Target, a DUF6894 domain-containing protein from the Rhizobium/Agrobacterium group: MPKFYFQLLDRDGVGATETGYEFETIEAAKAEARRVLAEMAAEGLPAAPLNMLSVELFDESRRPLAEIRLILEEIAK

Starting binder, a 125-residue nanobody: EVQLVESGGGLVQPGGSLRLSCAASGVTFRNYVMGWFRQAPGKGREFVATHEYAFSQDRTNYADSVKGRFTISRDNAGNSVYLQMNSLRAEDTAVYYCLFERLYPFGSSSEYEYWGQGTQVTVSS

Here is the predicted structure of the unmutated complex.
Amino acid sequence: MPKFYFQLLDRDGVGATETGYEFETIEAAKAEARRVLAEMAAEGLPAAPLNMLSVELFDESRRPLAEIRLILEEIAK
Amino acid sequence: EVQLVESGGGLVQPGGSLRLSCAASGVTFRNYVMGWFRQAPGKGREFVATHEYAFSQDRTNYADSVKGRFTISRDNAGNSVYLQMNSLRAEDTAVYYCLFERLYPFGSSSEYEYWGQGTQVTVSS
């Protein structure tokens, strides 16, 4: 099965996986990245200055494939 | 704060069984390793077993000395792990420590490795 690497950005900083994770397809890896992002948000919403959480996927050669972002905005009315 | 509570240690005869439990509280991490190390008197801390959970994948690893006799498992609903210890030997006598490690440390101020206080396992006739 294809192997993917991940880099996470949360309110405390950036961390990258040293170990690859196998998924049947890139779409399965993306679905899992979305679940992880949701769990990160449940632990703590994004905060200033970036107001963003993200999970970035890389292929086995460590080339970027996709980045899934959650951005929090407060719009005054 | 993160707290680890081990339980299930005790005195048992050779060939007997024990089940150790480790419950993590105050934990907000979703990608982690939990596991067990042990320390006999006058010796360094020795790896026993780990269970990694990350990206919906479970991975286990065992020290050669316990493989086939010990089984690590995790609670489906919580941040708890168990060590089923079968066919116990005198050499298994030690204080068993629970480890919890966040796999993706973020920021310089984040704590990501936590240890319990230990539970005594004694295998003796």

The site on the target combined a helical face (E32, R35, V36, E39, M40, E43), strand residues (F6, L8, L9, V14, G15, A16) and loop residues (D10, D12, G13, T17, T19 to F23). Numbering ran sequentially along each chain, with no antibody scheme applied. All structures were computer models, and all effects on binding were predicted from them rather than measured.

## Mutant 1: T28→S

The starting nanobody, the first running best, could not be placed reliably on the target, so its CDR1 residue T28 had no known partners. With T28→S, it was expected to bind about as avidly as before. Removing a methyl group left the placement unresolved, and the mutation was dropped.

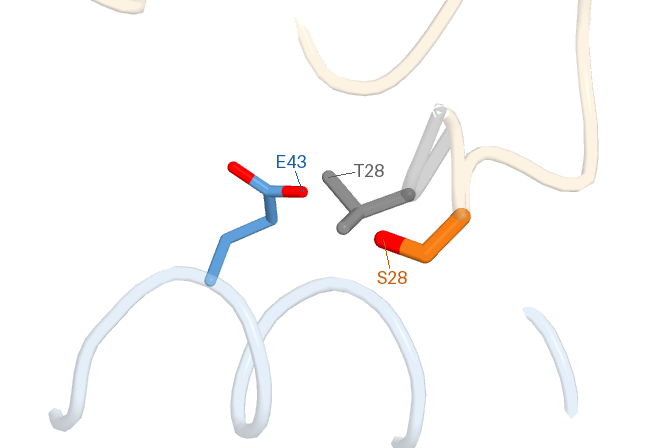
Binder T28→S near target E43, with the old binder laid onto the new pose, the old side chain gray, the new one orange and the target residue blue. In every panel, a dashed line is a polar contact in that particular model; a bond that most other predictions lack is treated as absent in the text.

## Mutant 2: F55→M

F55→M exchanged an aromatic ring in the binder's CDR2 for a flexible thioether. Affinity was predicted to decrease. Neither version docked convincingly, so contacts could not explain the loss, and F55 stayed.

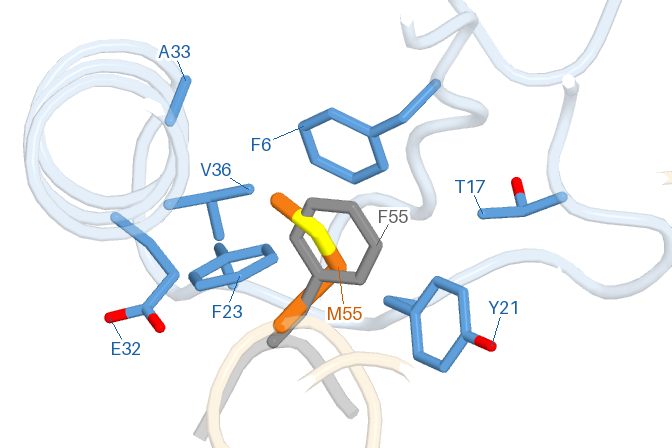
Binder F55→M among target F6, T17, Y21, F23, E32, A33 and V36.

## Mutant 3: F55→Q and S110→Y

F55→Q put a polar amide in place of the same ring, while S110→Y added a ring to CDR3. The computed takeaway was that binding deteriorated. The binding mode remained uncertain, neither mutation could be blamed alone, and both were discarded.

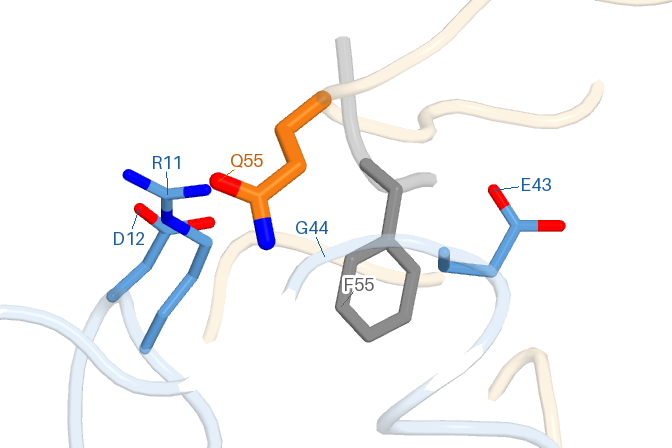
Binder F55→Q with target R11, D12, E43 and G44, the old binder laid onto the new pose.

## Mutant 4: S56→L

S56→L replaced a small hydroxyl side chain in CDR2 with a branched hydrocarbon. In predicted binding, this made the mutant inferior to the running best. No dependable placement emerged to show whether the added bulk or the lost hydroxyl mattered, and serine was retained.

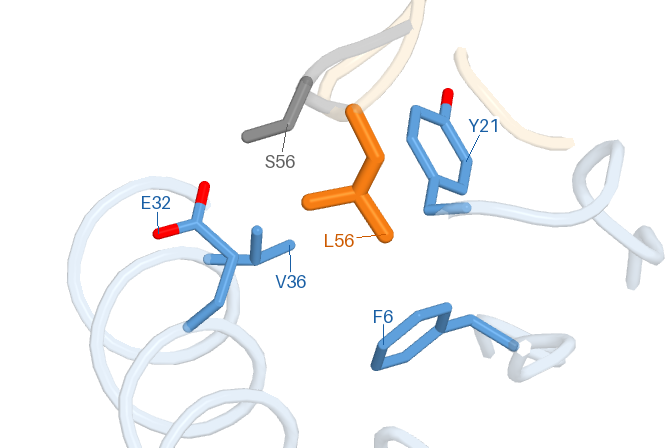
Binder S56→L with target F6, Y21, E32 and V36, the old binder overlaid on the new pose.

## Mutant 5: Y104→R

Y104→R traded an aromatic residue in CDR3 for a long, positively charged one. This binder was expected to bind less avidly than the running best. Although the site was rich in acidic residues, a positive charge here produced no settled complex, and it was not kept.

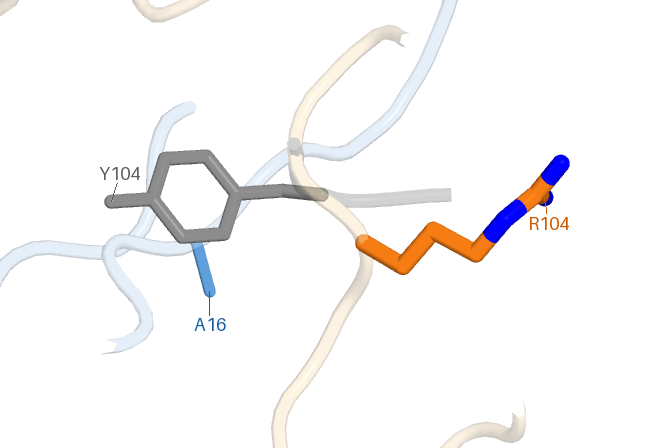
Binder Y104→R near target A16, the old binder overlaid on the new pose.

## Mutant 6: Y104→T

Y104→T placed a short, uncharged, branched side chain at the same position. Modelled affinity decreased. With the docking still ambiguous, no structural reason could be given, and tyrosine stayed.

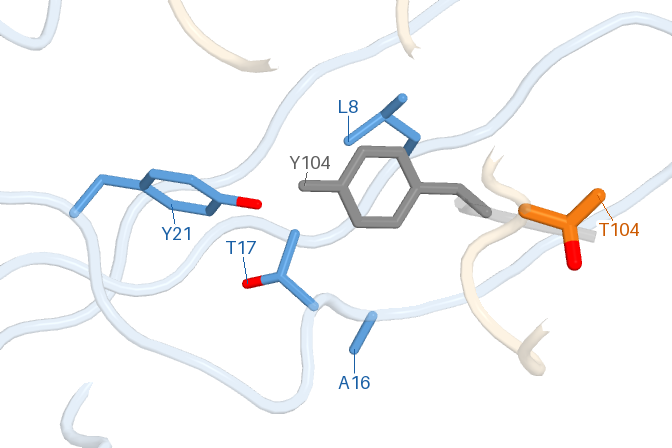
Binder Y104→T beside target L8, A16, T17 and Y21.

## Mutant 7: F29→S

F29→S removed a large hydrophobic ring from CDR1. The takeaway from the prediction was that binding held steady. The mutant had no trustworthy orientation either, and the starting design remained the running best.

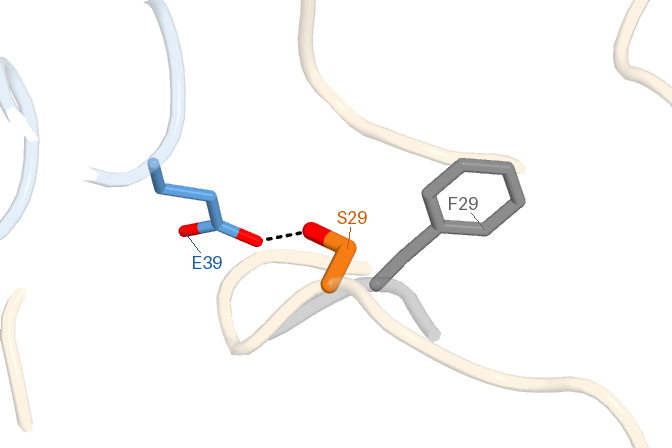
Binder F29→S near target E39, the old binder superposed on the new pose.

## Mutant 8: N31→R

N31→R replaced a short, neutral CDR1 amide, whose partners were unknown, with a long, positively charged side chain. In predicted binding, the mutant was far superior to the running best, and it took over that role.

The complex now had a well-defined arrangement. Binder R31 formed salt bridges with target E39 and E43 and lay against target L8 and V36. Arginine probably suited this spot because its charged tip could pair with glutamates a helical turn apart while its stem covered nonpolar surface.

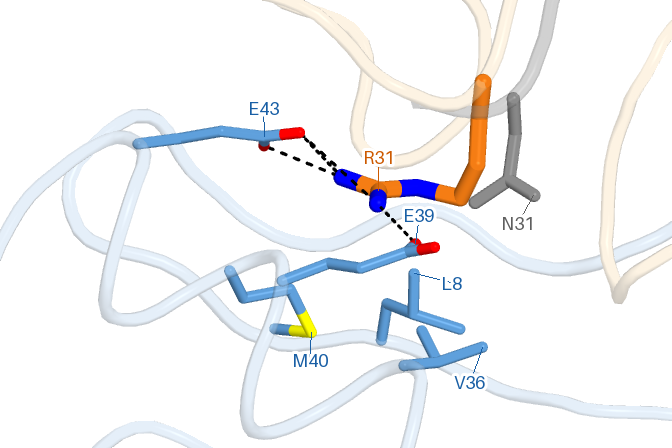
Binder N31→R among target L8, V36, E39, M40 and E43.

## Mutant 9: F55→N and S56→A

F55→N and S56→A changed adjacent CDR2 residues. In the running best, binder F55 nestled among target F6, L8, T17, Y21, E32 and V36. Binder S56 hydrogen-bonded to target E32 and R35, and its backbone also bonded to E32.

The double mutant was expected to bind far less avidly and was rejected. It no longer docked reliably. Losing both the ring's packing and the hydroxyl's bonds was a plausible cause, though their shares could not be separated.

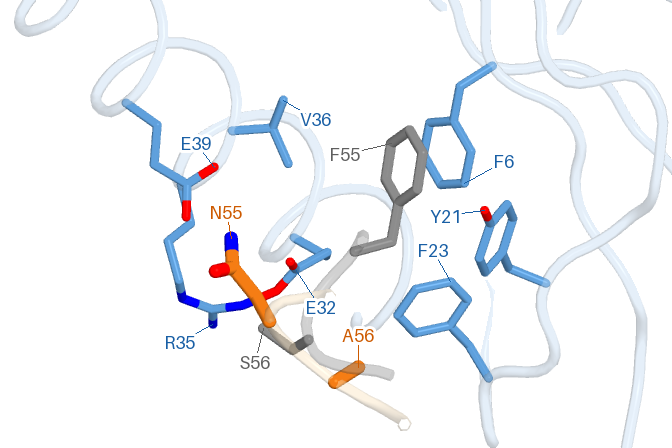
Binder F55→N and S56→A with target F6, Y21, F23, E32, R35, V36 and E39, the mutant laid onto the earlier design's pose.

## Mutant 10: S56→N

S56→N altered only the serine bonded to target E32 and R35, keeping the position polar. Affinity was predicted to decrease, so serine stayed. Binder N56 rested against target E32 but made none of the former hydrogen bonds. The larger amide apparently could not reproduce the geometry of the small hydroxyl.

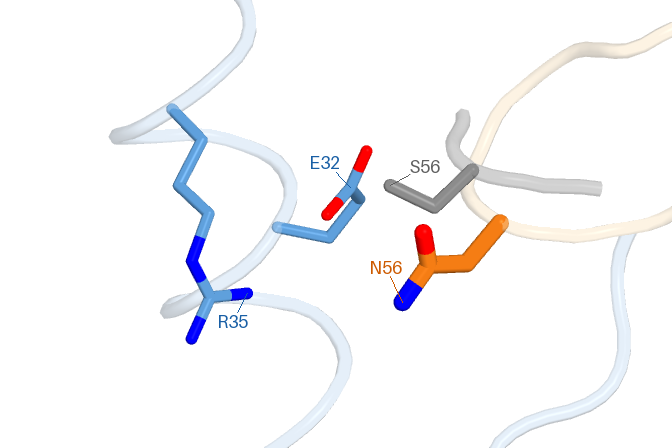
Binder S56→N beside target E32 and R35.

## Mutant 11: Y104→P and F106→M

Y104→P and F106→M replaced two aromatic residues in CDR3. Binder Y104 had touched target L8, A16 and T17, while binder F106 had met only target G15. The computed takeaway was that binding improved, and this mutant became the running best.

Binder P104 sat against target G15 and A16, and binder M106 stretched across target L8, L9, D10, V14 and G15. Binder G107 gained a backbone-to-backbone hydrogen bond with target V14, and binder R59 gained a hydrogen bond to target Y21, while binder F55 lost contact with target E32. A rigid proline and a pliable methionine may together have fitted the loop more closely to the target strand, but neither was tested alone.

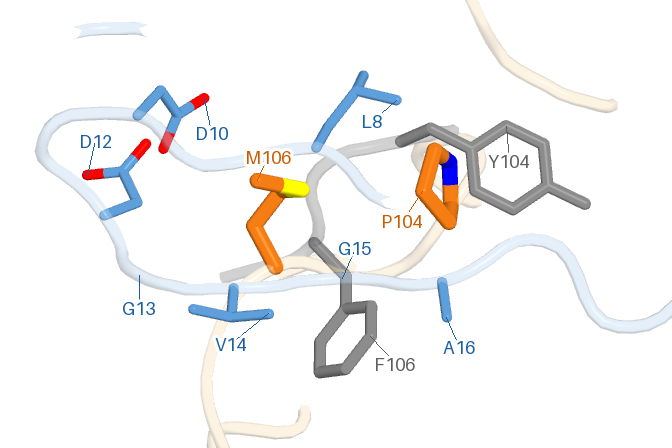
Binder Y104→P and F106→M with target L8, D10, D12, G13, V14, G15 and A16.

## Mutant 12: P104→D and M106→S

P104→D and M106→S put polar residues where the binder had covered the target surface around L8, G15 and A16. In modelled binding, the pair left the binder far inferior to the running best, and it was dropped.

The placement became uncertain again. Serine probably lacked methionine's reach, and aspartate may have loosened the loop or been repelled by target D10 and D12.

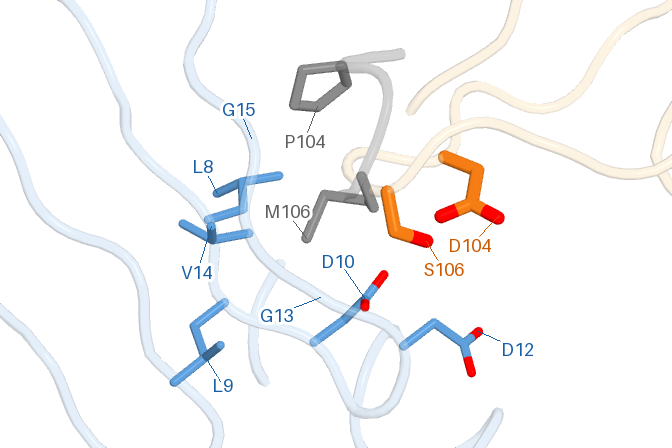
Binder P104→D and M106→S with target L8, L9, D10, D12, G13, V14 and G15.

## Mutant 13: Q57→M and P104→S

Q57→M changed a CDR2 glutamine that leaned on target Y21 and hydrogen-bonded to the backbone of target E22. P104→S changed the proline beside target G15 and A16. This binder was expected to bind far less avidly than the running best.

No credible complex remained, and neither mutation was kept. Methionine lacked the bonding amide and serine lacked proline's rigidity, so either or both might have been responsible.

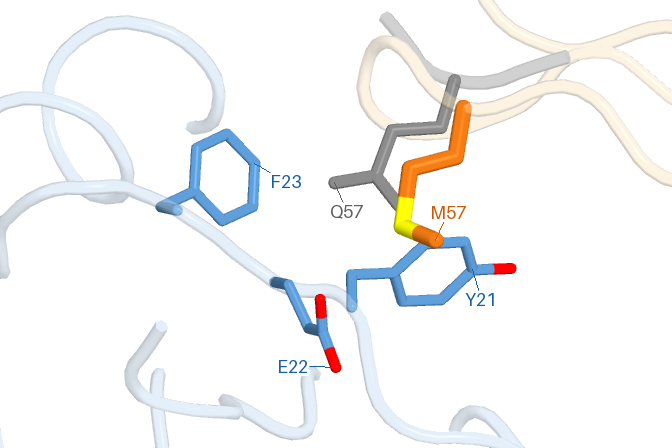
Binder Q57→M beside target Y21, E22 and F23.

## Mutant 14: Y32→N

Y32→N shrank a CDR1 residue that had no persistent contact with the target. Predicted affinity increased, and the mutation joined the running best.

Binder N32 made no lasting contact either. Elsewhere, binder F55 regained its contact with target E32, and binder R59 lost its hydrogen bond to target Y21. These shifts did not clearly explain the gain, which may have come indirectly through the shape of the loop carrying binder R31.

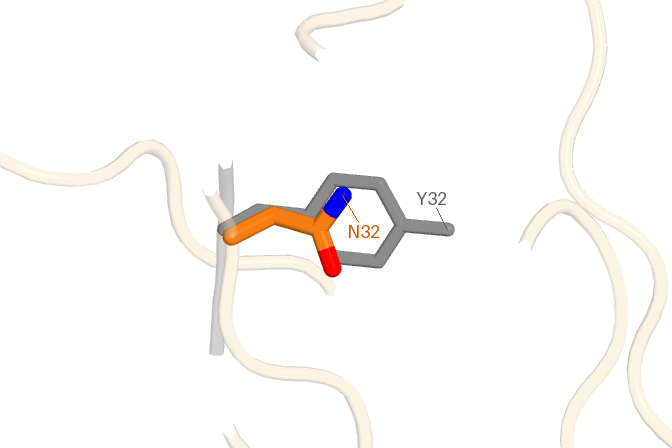
Binder Y32→N, with no target residue near enough to be drawn.

## Mutant 15: E52→P

E52→P replaced a CDR2 glutamate that hydrogen-bonded to target Y21. The predicted takeaway was that binding deteriorated sharply, and glutamate stayed. The mutant had no dependable orientation on the target. Besides removing the bonding group, proline may have distorted the backbone leading into binder F55 and S56.

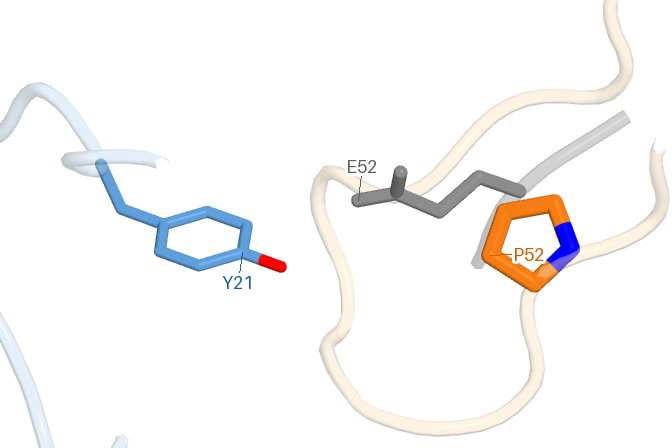
Binder E52→P beside target Y21.

## Mutant 16: F29→S

F29→S came up again, now in a binder whose F29 rested against target E43. In computed binding, the mutant was on par with the running best, which stayed unchanged. Binder S29 only grazed that glutamate, suggesting that the ring's contact with a charged side chain had contributed little.

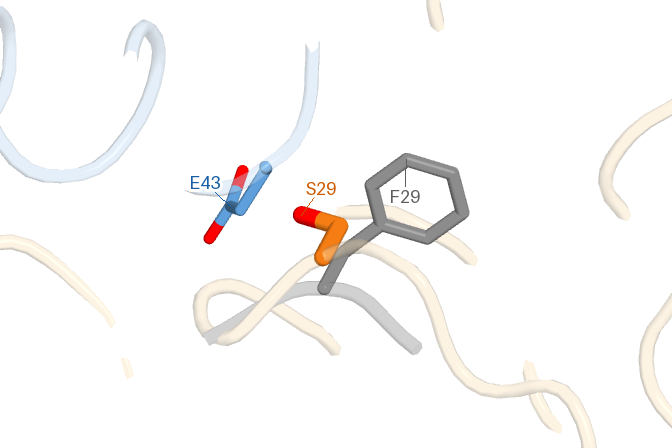
Binder F29→S beside target E43.

## Mutant 17: F55→W

F55→W enlarged the ring lodged among target F6, L8, T17, Y21, E32 and V36. This binder was expected to bind about as avidly as the running best, so phenylalanine was retained.

Binder W55 kept those partners and also reached target V55, while binder R31 lost contact with target L8. The pocket seemed to accept a larger aromatic group, with the gain and the loss perhaps cancelling.

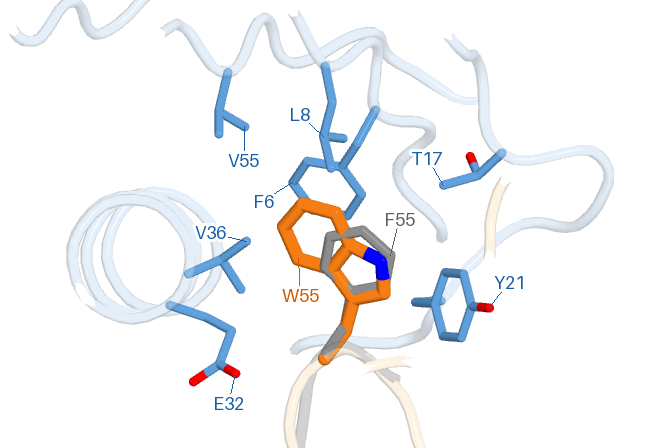
Binder F55→W among target F6, L8, T17, Y21, E32, V36 and V55.

## Mutant 18: Y53→R

Y53→R changed a CDR2 tyrosine that only brushed target R35. Affinity was predicted to stay put, and the mutation was not carried forward. Binder R53 found no stable partner on the target, consistent with a peripheral position where neither side chain did much.

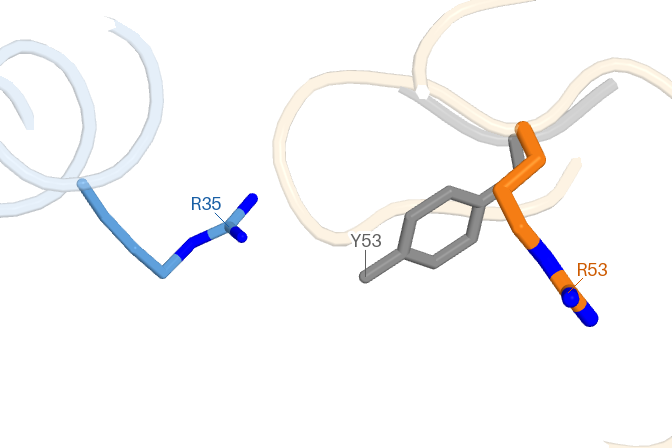
Binder Y53→R near target R35.

## Mutant 19: F55→L

F55→L put a smaller, nonaromatic hydrophobe in place of the ring seated among target F6, L8, T17, Y21, E32 and V36. In predicted binding, the mutant was far inferior to the running best and was rejected.

Binder L55 still touched target F6, Y21 and E32 but no longer reached L8, T17 or V36. Binder M106 also lost contact with target L9. Hydrophobicity alone appeared insufficient, and filling this pocket probably took a broad, flat ring.

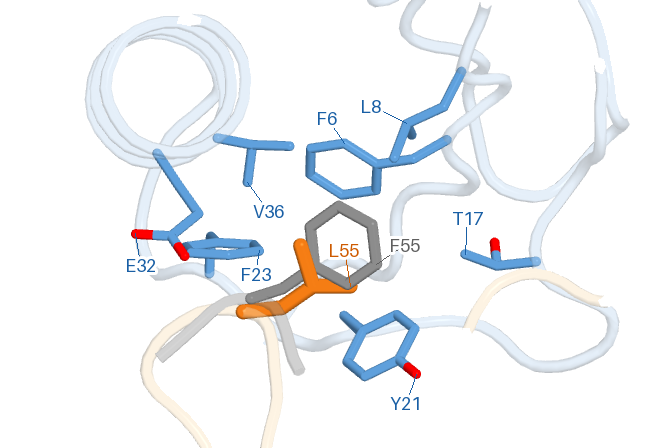
Binder F55→L among target F6, L8, T17, Y21, F23, E32 and V36.

## Final design

The best design overall was mutant 14, which carried N31→R, Y32→N, Y104→P and F106→M. It was predicted to bind far better than the starting nanobody, with a confidently modelled interface.

Final binder: EVQLVESGGGLVQPGGSLRLSCAASGVTFRRNVMGWFRQAPGKGREFVATHEYAFSQDRTNYADSVKGRFTISRDNAGNSVYLQMNSLRAEDTAVYYCLFERLPPMGSSSEYEYWGQGTQVTVSS

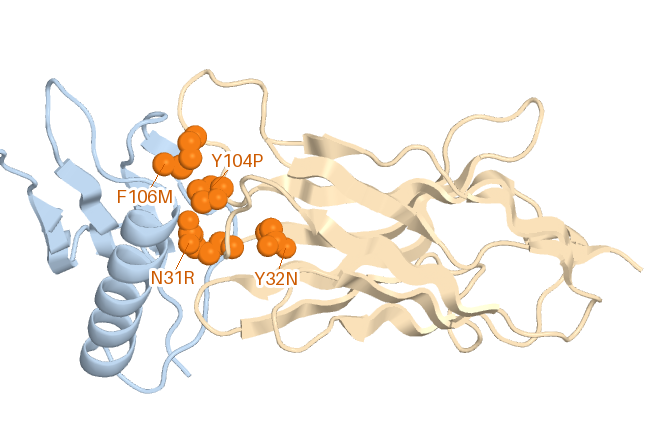
The whole final complex, with the target pale blue, the binder pale orange and the side chains that differ from the start as orange spheres.

## What the target wanted

The predictions favored arginine at binder position 31, pairing with target E39 and E43 while covering L8 and V36. They also favored an aromatic ring at binder position 55, in the pocket lined by target F6, L8, Y21 and V36. Phenylalanine and tryptophan served about equally.

Around that ring, the favored CDR2 offered well-placed polar groups. Binder S56 bonded to target E32 and R35, binder E52 to target Y21, binder Q57 to the backbone of target E22, and binder R59 to target T19 and the backbone of G20.

In CDR3, the models preferred proline at 104 together with methionine at 106, lying along the target strand around G15. Binder G107 paired with the backbone of target V14, and binder R102, which was never varied, formed salt bridges with target D10 and D12. Away from direct contact, asparagine was preferred to tyrosine at binder position 32, while positions 29 and 53 tolerated the replacements tried.

The predictions argued against nonaromatic residues at binder position 55, larger side chains at 56 and proline at 52. They also disfavored the paired mutations that put small polar residues at 104 while replacing binder M106 or Q57.